Designing an antibody Fv against an MGMT family protein

The target, an MGMT family protein: MSDFAGRVYDLLLKVPEGKVTTYKVLAEMLGTKAYRAVGQVLKRNPDAPKVPCHRVVNSDGRLGGFMGERDGEAIEKKINLLRKEGVVVKDGQVMRFEKLLWKGEEKE

The starting Fv, with each chain numbered sequentially: VH: QVQLQQSGPELEKPGASVKISCKASGYSFTNSVMNWVKQSHGKSLEWIGLIYVGNGFTSYNQKFRGKATLTVDKSSSTAYMDLLSLTSEDSAVYFCARHEIGSVLKEYWGSGTPVTVSS VL: DIELTQSPAIMSASPGEKVTMTCSASSSVIIVHWYQQKSGTSPKRWIYDTSNLDSGVPGRFSGSGSGNSYSLTISSVEAEDDATYYCQQVLNEPITFGSGTKVEIK

This is the structural model for those sequences.
Amino acid sequence: MSDFAGRVYDLLLKVPEGKVTTYKVLAEMLGTKAYRAVGQVLKRNPDAPKVPCHRVVNSDGRLGGFMGERDGEAIEKKINLLRKEGVVVKDGQVMRFEKLLWKGEEKE
Amino acid sequence: QVQLQQSGPELEKPGASVKISCKASGYSFTNSVMNWVKQSHGKSLEWIGLIYVGNGFTSYNQKFRGKATLTVDKSSSTAYMDLLSLTSEDSAVYFCARHEIGSVLKEYWGSGTPVTVSS
Amino acid sequence: DIELTQSPAIMSASPGEKVTMTCSASSSVIIVHWYQQKSGTSPKRWIYDTSNLDSGVPGRFSGSGSGNSYSLTISSVEAEDDATYYCQQVLNEPITFGSGTKVEIK
Repeated sequence: MSDFAGRVYDLLLKVPEGKVTTYKVLAEMLGTKAYRAVGQVLKRNPDAPKVPCHRVVNSDGRLGGFMGERDGEAIEKKINLLRKEGVVVKDGQVMRFEKLLWKGEEKE
Repeated sequence: QVQLQQSGPELEKPGASVKISCKASGYSFTNSVMNWVKQSHGKSLEWIGLIYVGNGFTSYNQKFRGKATLTVDKSSSTAYMDLLSLTSEDSAVYFCARHEIGSVLKEYWGSGTPVTVSS
Repeated sequence: DIELTQSPAIMSASPGEKVTMTCSASSSVIIVHWYQQKSGTSPKRWIYDTSNLDSGVPGRFSGSGSGNSYSLTISSVEAEDDATYYCQQVLNEPITFGSGTKVEIK
């Protein structure tokens, strides 16, 4: 039996290194459009970056917050985690977002 | 137009197994979640489990672990449910239900597969 | 498992009447979906995420609620609304459906 937070974290663990996903994809994989509820679960992630909430961005490819913060220090940490995985961010935007977007497929 | 075509009615003996198919026609099979639902005659709906078609990952209602196995064949756009060790309690209509990811959360249901276990 | 209890189990209504049915969850579920099922057919998602009407659903339908208490209202029933309605929660495993409310239109 898995509660909502546990289900979100389990899906996140499937997002490959070098890919990003969105609040929309995660919510819709659970059968809902409750994007904000997913966001609240990500704020409370007890095991970042092992549970990789840094890989979650907005549907337009722009960075959202990280661990409940949207300030420069939190955002820089998110950017650094993404860069270590080969994901380039410029001016708050994930570069090549459409190519890097994970929608629930297997690694290629 | 997305349609889900389920295999036809099954009549089986106790102890037998059945494999129910759910063939999707439409745009993207891999960007979806396939749920399976049981409805016993005159009763409510009971969730069996789901499969994330894109990665094959499954999640089951614990009541159906060991009873149901969910698989997909991407090349034929078909999802399957195996029911094992049938008893009269397995007599029901079984539905597949698909919702899409990354679009408008559209949801499609198959017409149902009746399974009757005689005894 | 989260149990969804619907009330009433069965109701009758005449065309033009307002009907309201409830869905009570054994613990908080954040949102529910509602399904309409007519006799001999598969269920059809009718309302998603508590209050959003699915495509093609008449405006006389509405949904509301939060936490563990949800409702579906038909402001002025029509003959085509004769069906069984089920609520569903999807955020917790196992996914569960309500016990159902059968609406009979006279």

All structures and all effects on binding came from computational prediction, and none was measured.

1. Against the target, V to P at position 33 of VH made for a far worse predicted binder than the starting design. The valine, in CDR-H1, had rested against target M29, whereas the proline candidate could not be placed reliably. Proline restricts the backbone and lacks an amide hydrogen, so it may have disturbed the loop as well as this hydrophobic contact.

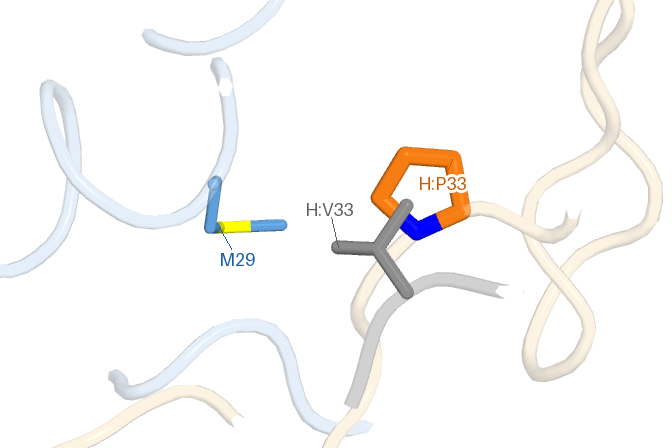
V to P at VH position 33 beside target M29, with the old side chain in gray, the new one in orange and the target in blue. Here and below, any dashes link polar atoms that lie close in one sampled model; a bond that most other predictions lack is treated as absent in the text.

2. The binder with G to R at position 102 of VH was predicted to underperform the starting design by a wide margin. This CDR-H3 glycine had hydrogen-bonded to target E28 through its backbone. Arginine might seem a natural partner for glutamate, but no dependable complex emerged. The loop may have needed glycine's small size or conformational freedom.

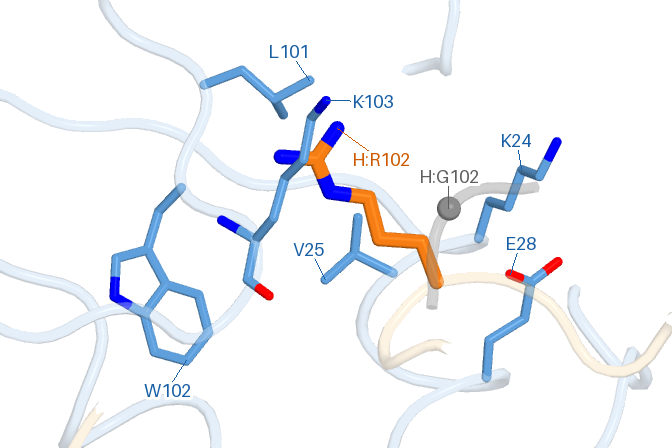
G to R at VH position 102, overlaid on the earlier pose, near target K24, V25, E28 and W102.

3. The modeling suggested that D to Y at position 49 of VL greatly loosened binding relative to the starting design. The CDR-L2 aspartate had lain against target T32 and K33, hydrogen-bonding to the threonine and to the lysine's backbone. With tyrosine the binding geometry became uncertain. A large ring probably could not reproduce the close polar fit of a short carboxylate.

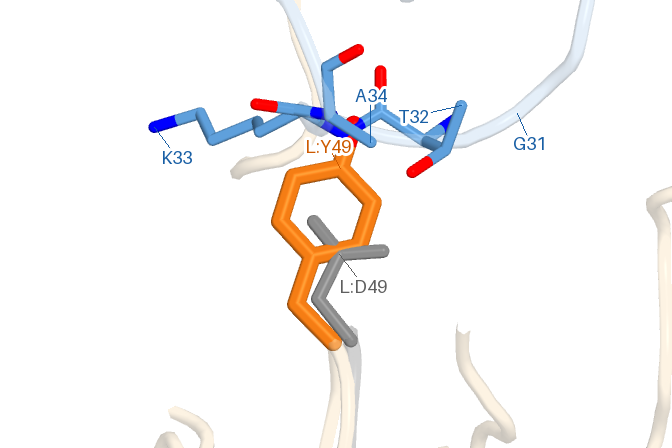
D to Y at VL position 49, overlaid on the earlier pose, with target G31, T32, K33 and A34.

4. Together, G to Y at position 54 and H to Y at position 99, both in VH, made for a far worse predicted binder than the starting design. VH G54, in CDR-H2, had shared a backbone hydrogen bond with target E106. VH H99, in CDR-H3, had bonded to the backbone of target E28 and touched target G31. The candidate had no trustworthy placement, and crowding at either site could have been responsible.

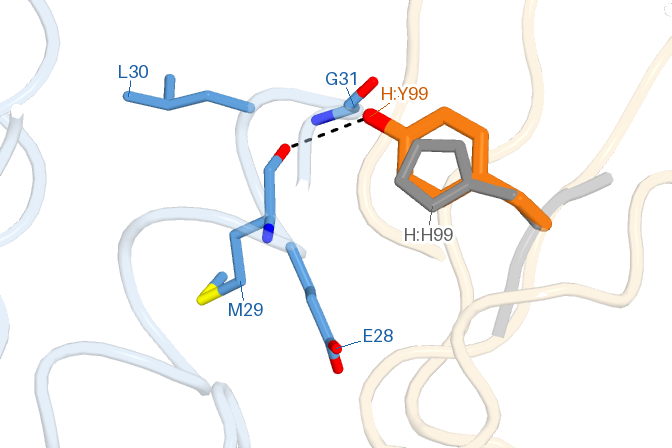
H to Y at VH position 99, with target E28, M29, L30 and G31.

5. The binder with G to P at position 54 of VH was predicted to fall far short of the starting design. Proline kept the backbone bond to target E106 and added contact with target G104 and E105, while VL L91 and N92 gained contacts with target F4 and D3. However, VH V33 left target M29, VH N55 lost a hydrogen bond to target G104, and VH S103 lost its bond to target K24. The rigid ring may have shifted the whole interface, costing more than it added.

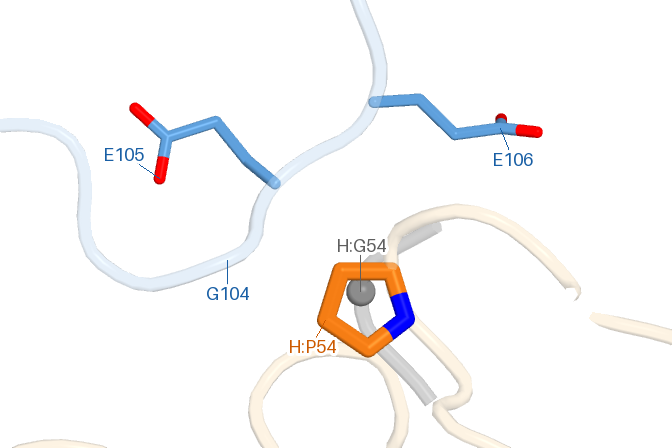
G to P at VH position 54, with target G104, E105 and E106.

6. The modeled complex suggested that N to Y at position 55 of VH tightened binding relative to the starting design, and this candidate became the best design so far. The CDR-H2 asparagine had engaged only the backbone of target G104. Tyrosine preserved the backbone-to-backbone bond and spread across target K14, W102, G104, E105 and E106. Its broad ring probably helped by covering surface between the target's helix and C-terminal loop.

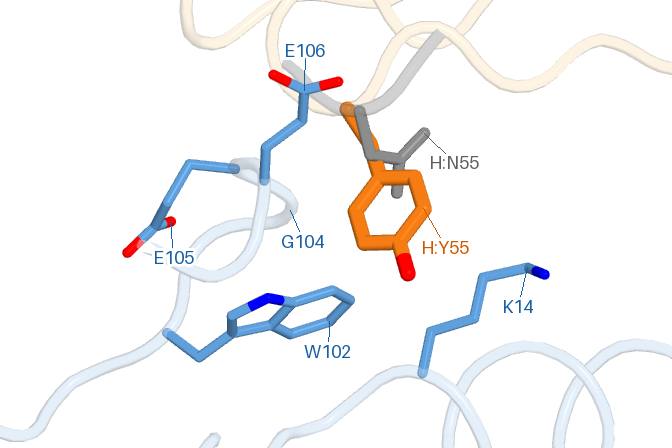
N to Y at VH position 55, with target K14, W102, G104, E105 and E106.

7. Against the target, D to H at position 49 of VL made for a far worse predicted binder than the best design so far. Aspartate had hydrogen-bonded to target T32 and the backbone of target K33, and the histidine candidate found no convincing arrangement. Since histidine and tyrosine can both form hydrogen bonds, the site seemed to depend on aspartate's particular size or charge.

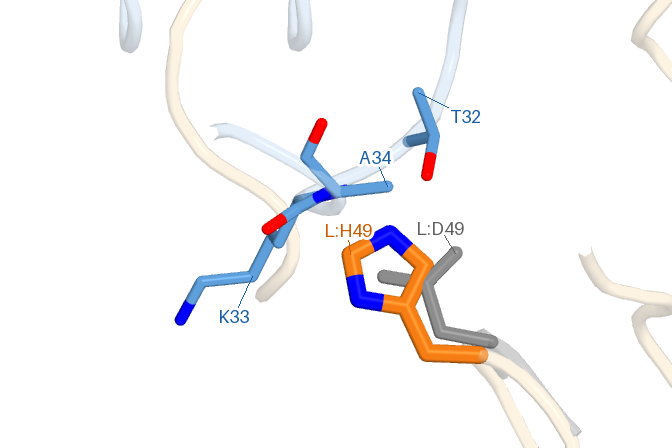
D to H at VL position 49, overlaid on the earlier pose, with target T32, K33 and A34.

8. The binder with E to Q at position 93 of VL was predicted to underperform the best design so far severely. The CDR-L3 glutamate had formed a salt bridge with target R7 and a backbone hydrogen bond with target S2. Glutamine still touched the arginine, but the bridge was gone and its backbone bonded to target D3 instead. VH S103 also lost a bond to target E28. Because the two side chains are so alike in shape, the missing charge was the likely cause.

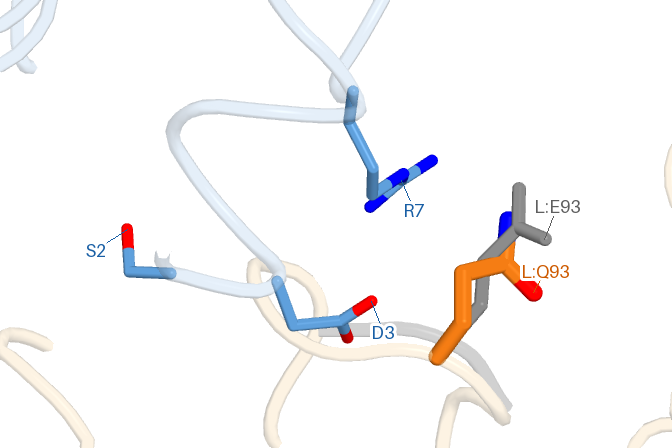
E to Q at VL position 93, with target S2, D3 and R7.

9. The modeled complex suggested that F to L at position 57 of VH, with N to G at position 92 of VL, greatly loosened binding versus the best design so far. In CDR-H2, leucine still reached target K14 but no longer L11. In CDR-L3, glycine gave up a hydrogen bond to the backbone of target F4 and only grazed target D3 and R7. That arginine lost its bond to VL L91 and its salt bridge to VL E93, and VH S103 lost its bond to target E28. A more flexible CDR-L3 was a plausible cause, though neither substitution was tested alone.

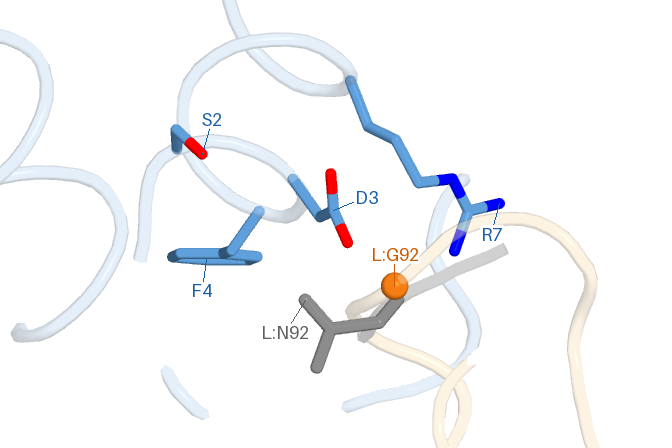
N to G at VL position 92, with target S2, D3, F4 and R7.

10. Against the target, E to R at position 93 of VL made for a far worse predicted binder than the best design so far. Like glutamine, arginine touched target R7 without a salt bridge and moved its backbone bond from target S2 to D3. It also set one positive charge beside another, strengthening the inference that this position needed an acid.

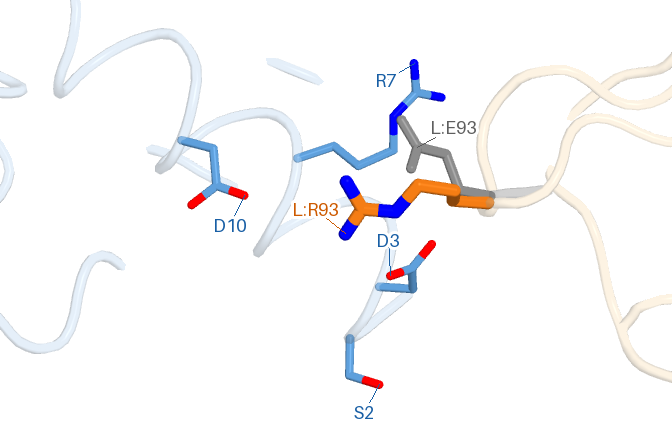
E to R at VL position 93, with target S2, D3, R7 and D10.

11. The binder with N to W at position 92 of VL was predicted to underperform the best design so far. Tryptophan lay against target D3 and F4 but lacked asparagine's hydrogen bond to the backbone of that phenylalanine, and VH Y55 lost side-chain contact with target E106. Extra bulk apparently did not repay the loss of a well-placed polar group.

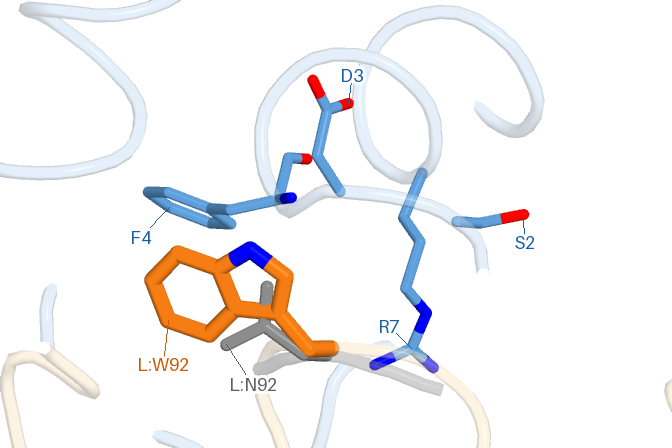
N to W at VL position 92, with target S2, D3, F4 and R7.

12. The modeled complex suggested that I to F at position 101 of VH, with E to Q at position 93 of VL, sharply loosened binding versus the best design so far. The CDR-H3 phenylalanine stayed on target M29 but exchanged target V25 for E28. Glutamine kept the backbone bond to target S2 this time, yet again lacked the salt bridge to target R7. VH S103 and VL Y48 also lost contacts with target E28 and K33, respectively. Since glutamine alone had been very costly, the phenylalanine's own effect remained unknown.

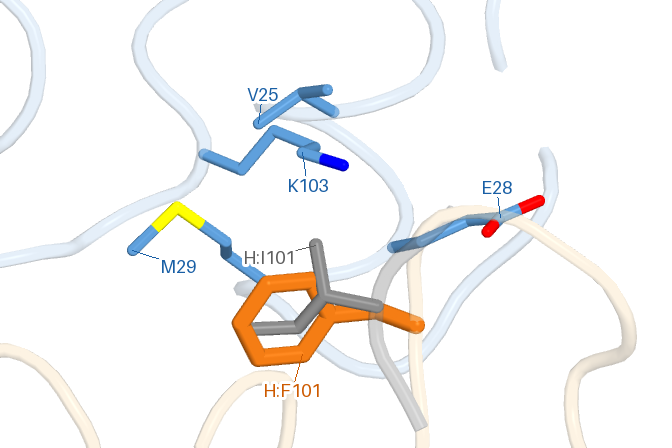
I to F at VH position 101, with target V25, E28, M29 and K103.

13. Together, G to A at position 54 of VH and L to E at position 91 of VL made for a far worse predicted binder than the best design so far. Alanine touched target E105 but lost glycine's backbone bond to target E106. Neighboring VH Y55 gained a hydrogen bond to target W102 while losing its contact with target K14 and its backbone bond to target G104. In CDR-L3, glutamate retained leucine's contacts with target F4 and R7 but not T32. Either a displaced CDR-H2 or a charge in place of a hydrophobic side chain could have explained the decline.

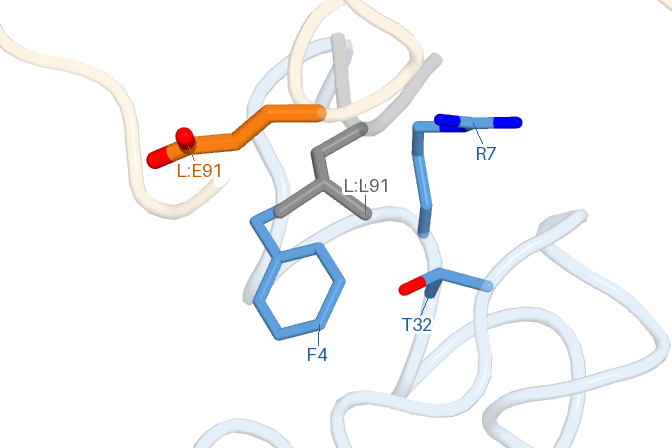
L to E at VL position 91, with target F4, R7 and T32.

14. The binder with N to M at position 31 of VH roughly matched the best design so far in predicted binding, and the substitution was not kept. The CDR-H1 asparagine had only brushed target K103, whereas methionine settled against it. This contact between flexible side chains apparently added little.

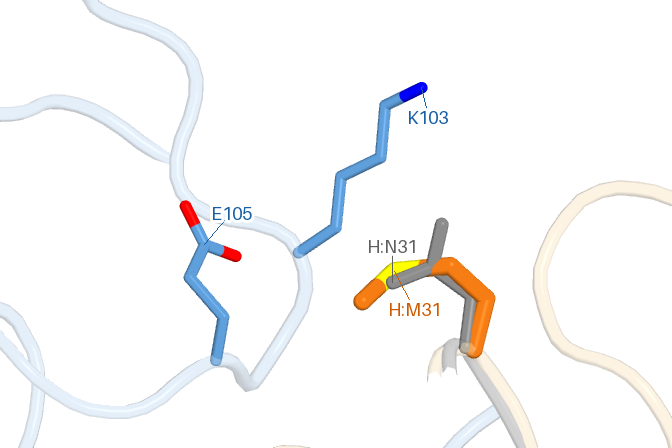
N to M at VH position 31, with target K103 and E105.

15. The modeled complex suggested that N to Y at position 31 of VH tightened binding versus the best design so far, and the substitution was carried forward. Where asparagine had scarcely reached target K103, tyrosine lay against both K103 and E105 of the target, although VH S103 lost its bond to target E28. A flat, rigid ring probably covered these long side chains better than methionine had.

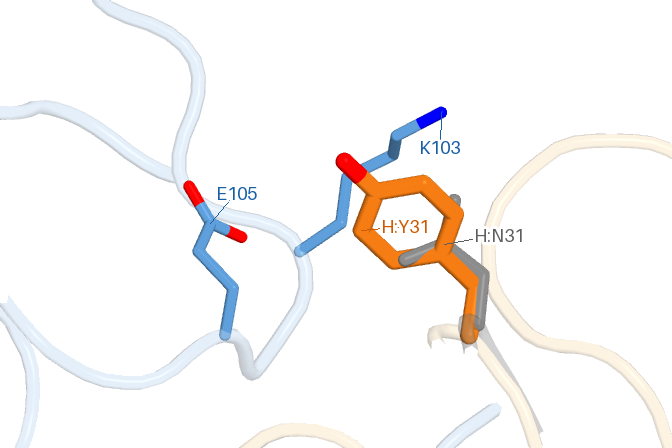
N to Y at VH position 31, with target K103 and E105.

16. Together, Y to E at position 31 of VH and L to R at position 91 of VL made for a worse predicted binder than the best design so far. Glutamate replaced the ring's contacts on target K103 and E105 with a salt bridge to the lysine. Arginine made backbone hydrogen bonds to target F4 and R7 but lost leucine's packing against target F4 and T32. VL I31 and N92 picked up contacts with target T32 and D3. The gains apparently did not replace the lost packing, though the cost could not be assigned to either substitution.

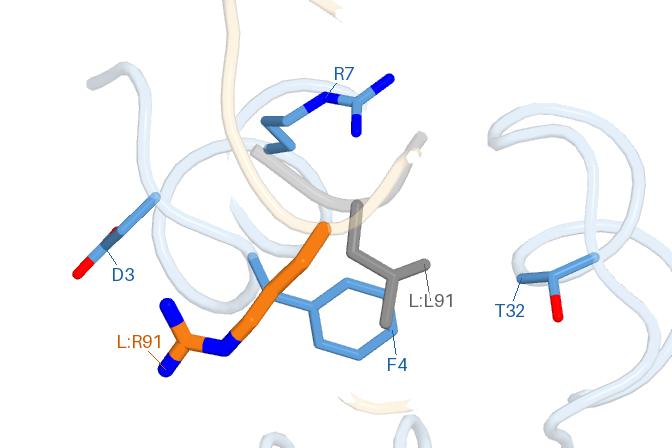
L to R at VL position 91, with target D3, F4, R7 and T32.

17. The binder with F to G at position 57 and V to D at position 104, both in VH, was predicted to outbind the best design so far, and both substitutions were kept. Glycine gave up phenylalanine's contact with target K14. In CDR-H3, valine had hardly met target E28, whereas aspartate formed a salt bridge with target K33. Meanwhile VH V33 regained contact with target M29, VH Y52 lost a hydrogen bond to that residue's backbone, and VL D49 lost its packing against target K33. The salt bridge was a plausible source of the gain, but neither substitution was isolated.

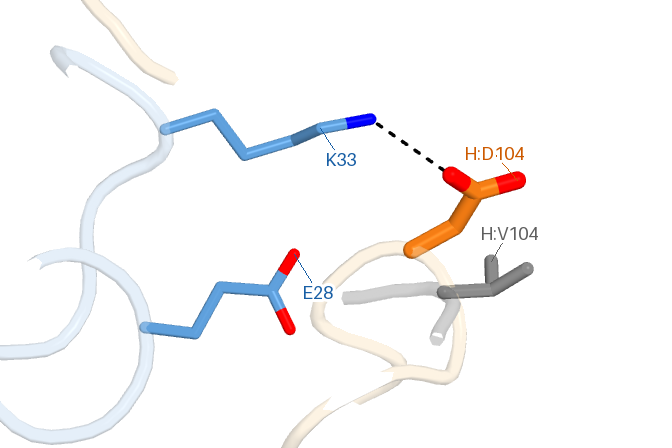
V to D at VH position 104, with target E28 and K33.

Candidate 17 was the best design overall, with a confidently modeled interface and far better predicted binding than the start. Its substitutions all lay in VH: N to Y at positions 31 and 55, F to G at position 57, and V to D at position 104.

The final Fv: VH: QVQLQQSGPELEKPGASVKISCKASGYSFTYSVMNWVKQSHGKSLEWIGLIYVGYGGTSYNQKFRGKATLTVDKSSSTAYMDLLSLTSEDSAVYFCARHEIGSDLKEYWGSGTPVTVSS VL: DIELTQSPAIMSASPGEKVTMTCSASSSVIIVHWYQQKSGTSPKRWIYDTSNLDSGVPGRFSGSGSGNSYSLTISSVEAEDDATYYCQQVLNEPITFGSGTKVEIK

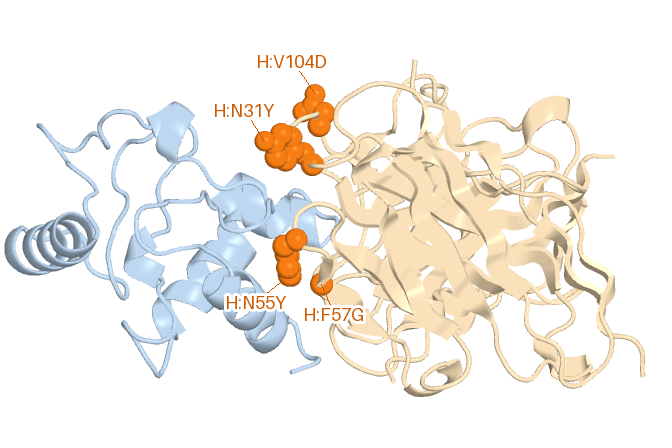
The final complex, with the target in pale blue, the binder in pale orange and the side chains that differ from the start as orange spheres.

At the target's N-terminal end, the predictions favored an acid at VL 93 to pair with target R7, and hydrophobic VL I30 and L91 against target F4. They also favored asparagine at VL 92, which bonded to the backbone of that phenylalanine.

Around target V25 to K33, the preferred design used VH V33, Y52, I101 and L105 for packing, with VH H99, VH G102 and VL H33 supplying hydrogen bonds. Short acids suited target T32 and K33: aspartate at VL 49 and probably at VH 104, where it arrived alongside glycine at VH 57. Along the target's C-terminal loop, the predictions favored tyrosines at VH 31 and 55, the only gains traced to single substitutions.

The predictions argued against proline at VH 33 or 54, arginine at VH 102, rings at VL 49, tryptophan at VL 92, and neutralizing or reversing the charge at VL 93. Overall, they favored keeping the acidic anchors and the backbone-bonded glycines at VH 54 and 102 while adding aromatic surface against the target's C-terminal loop.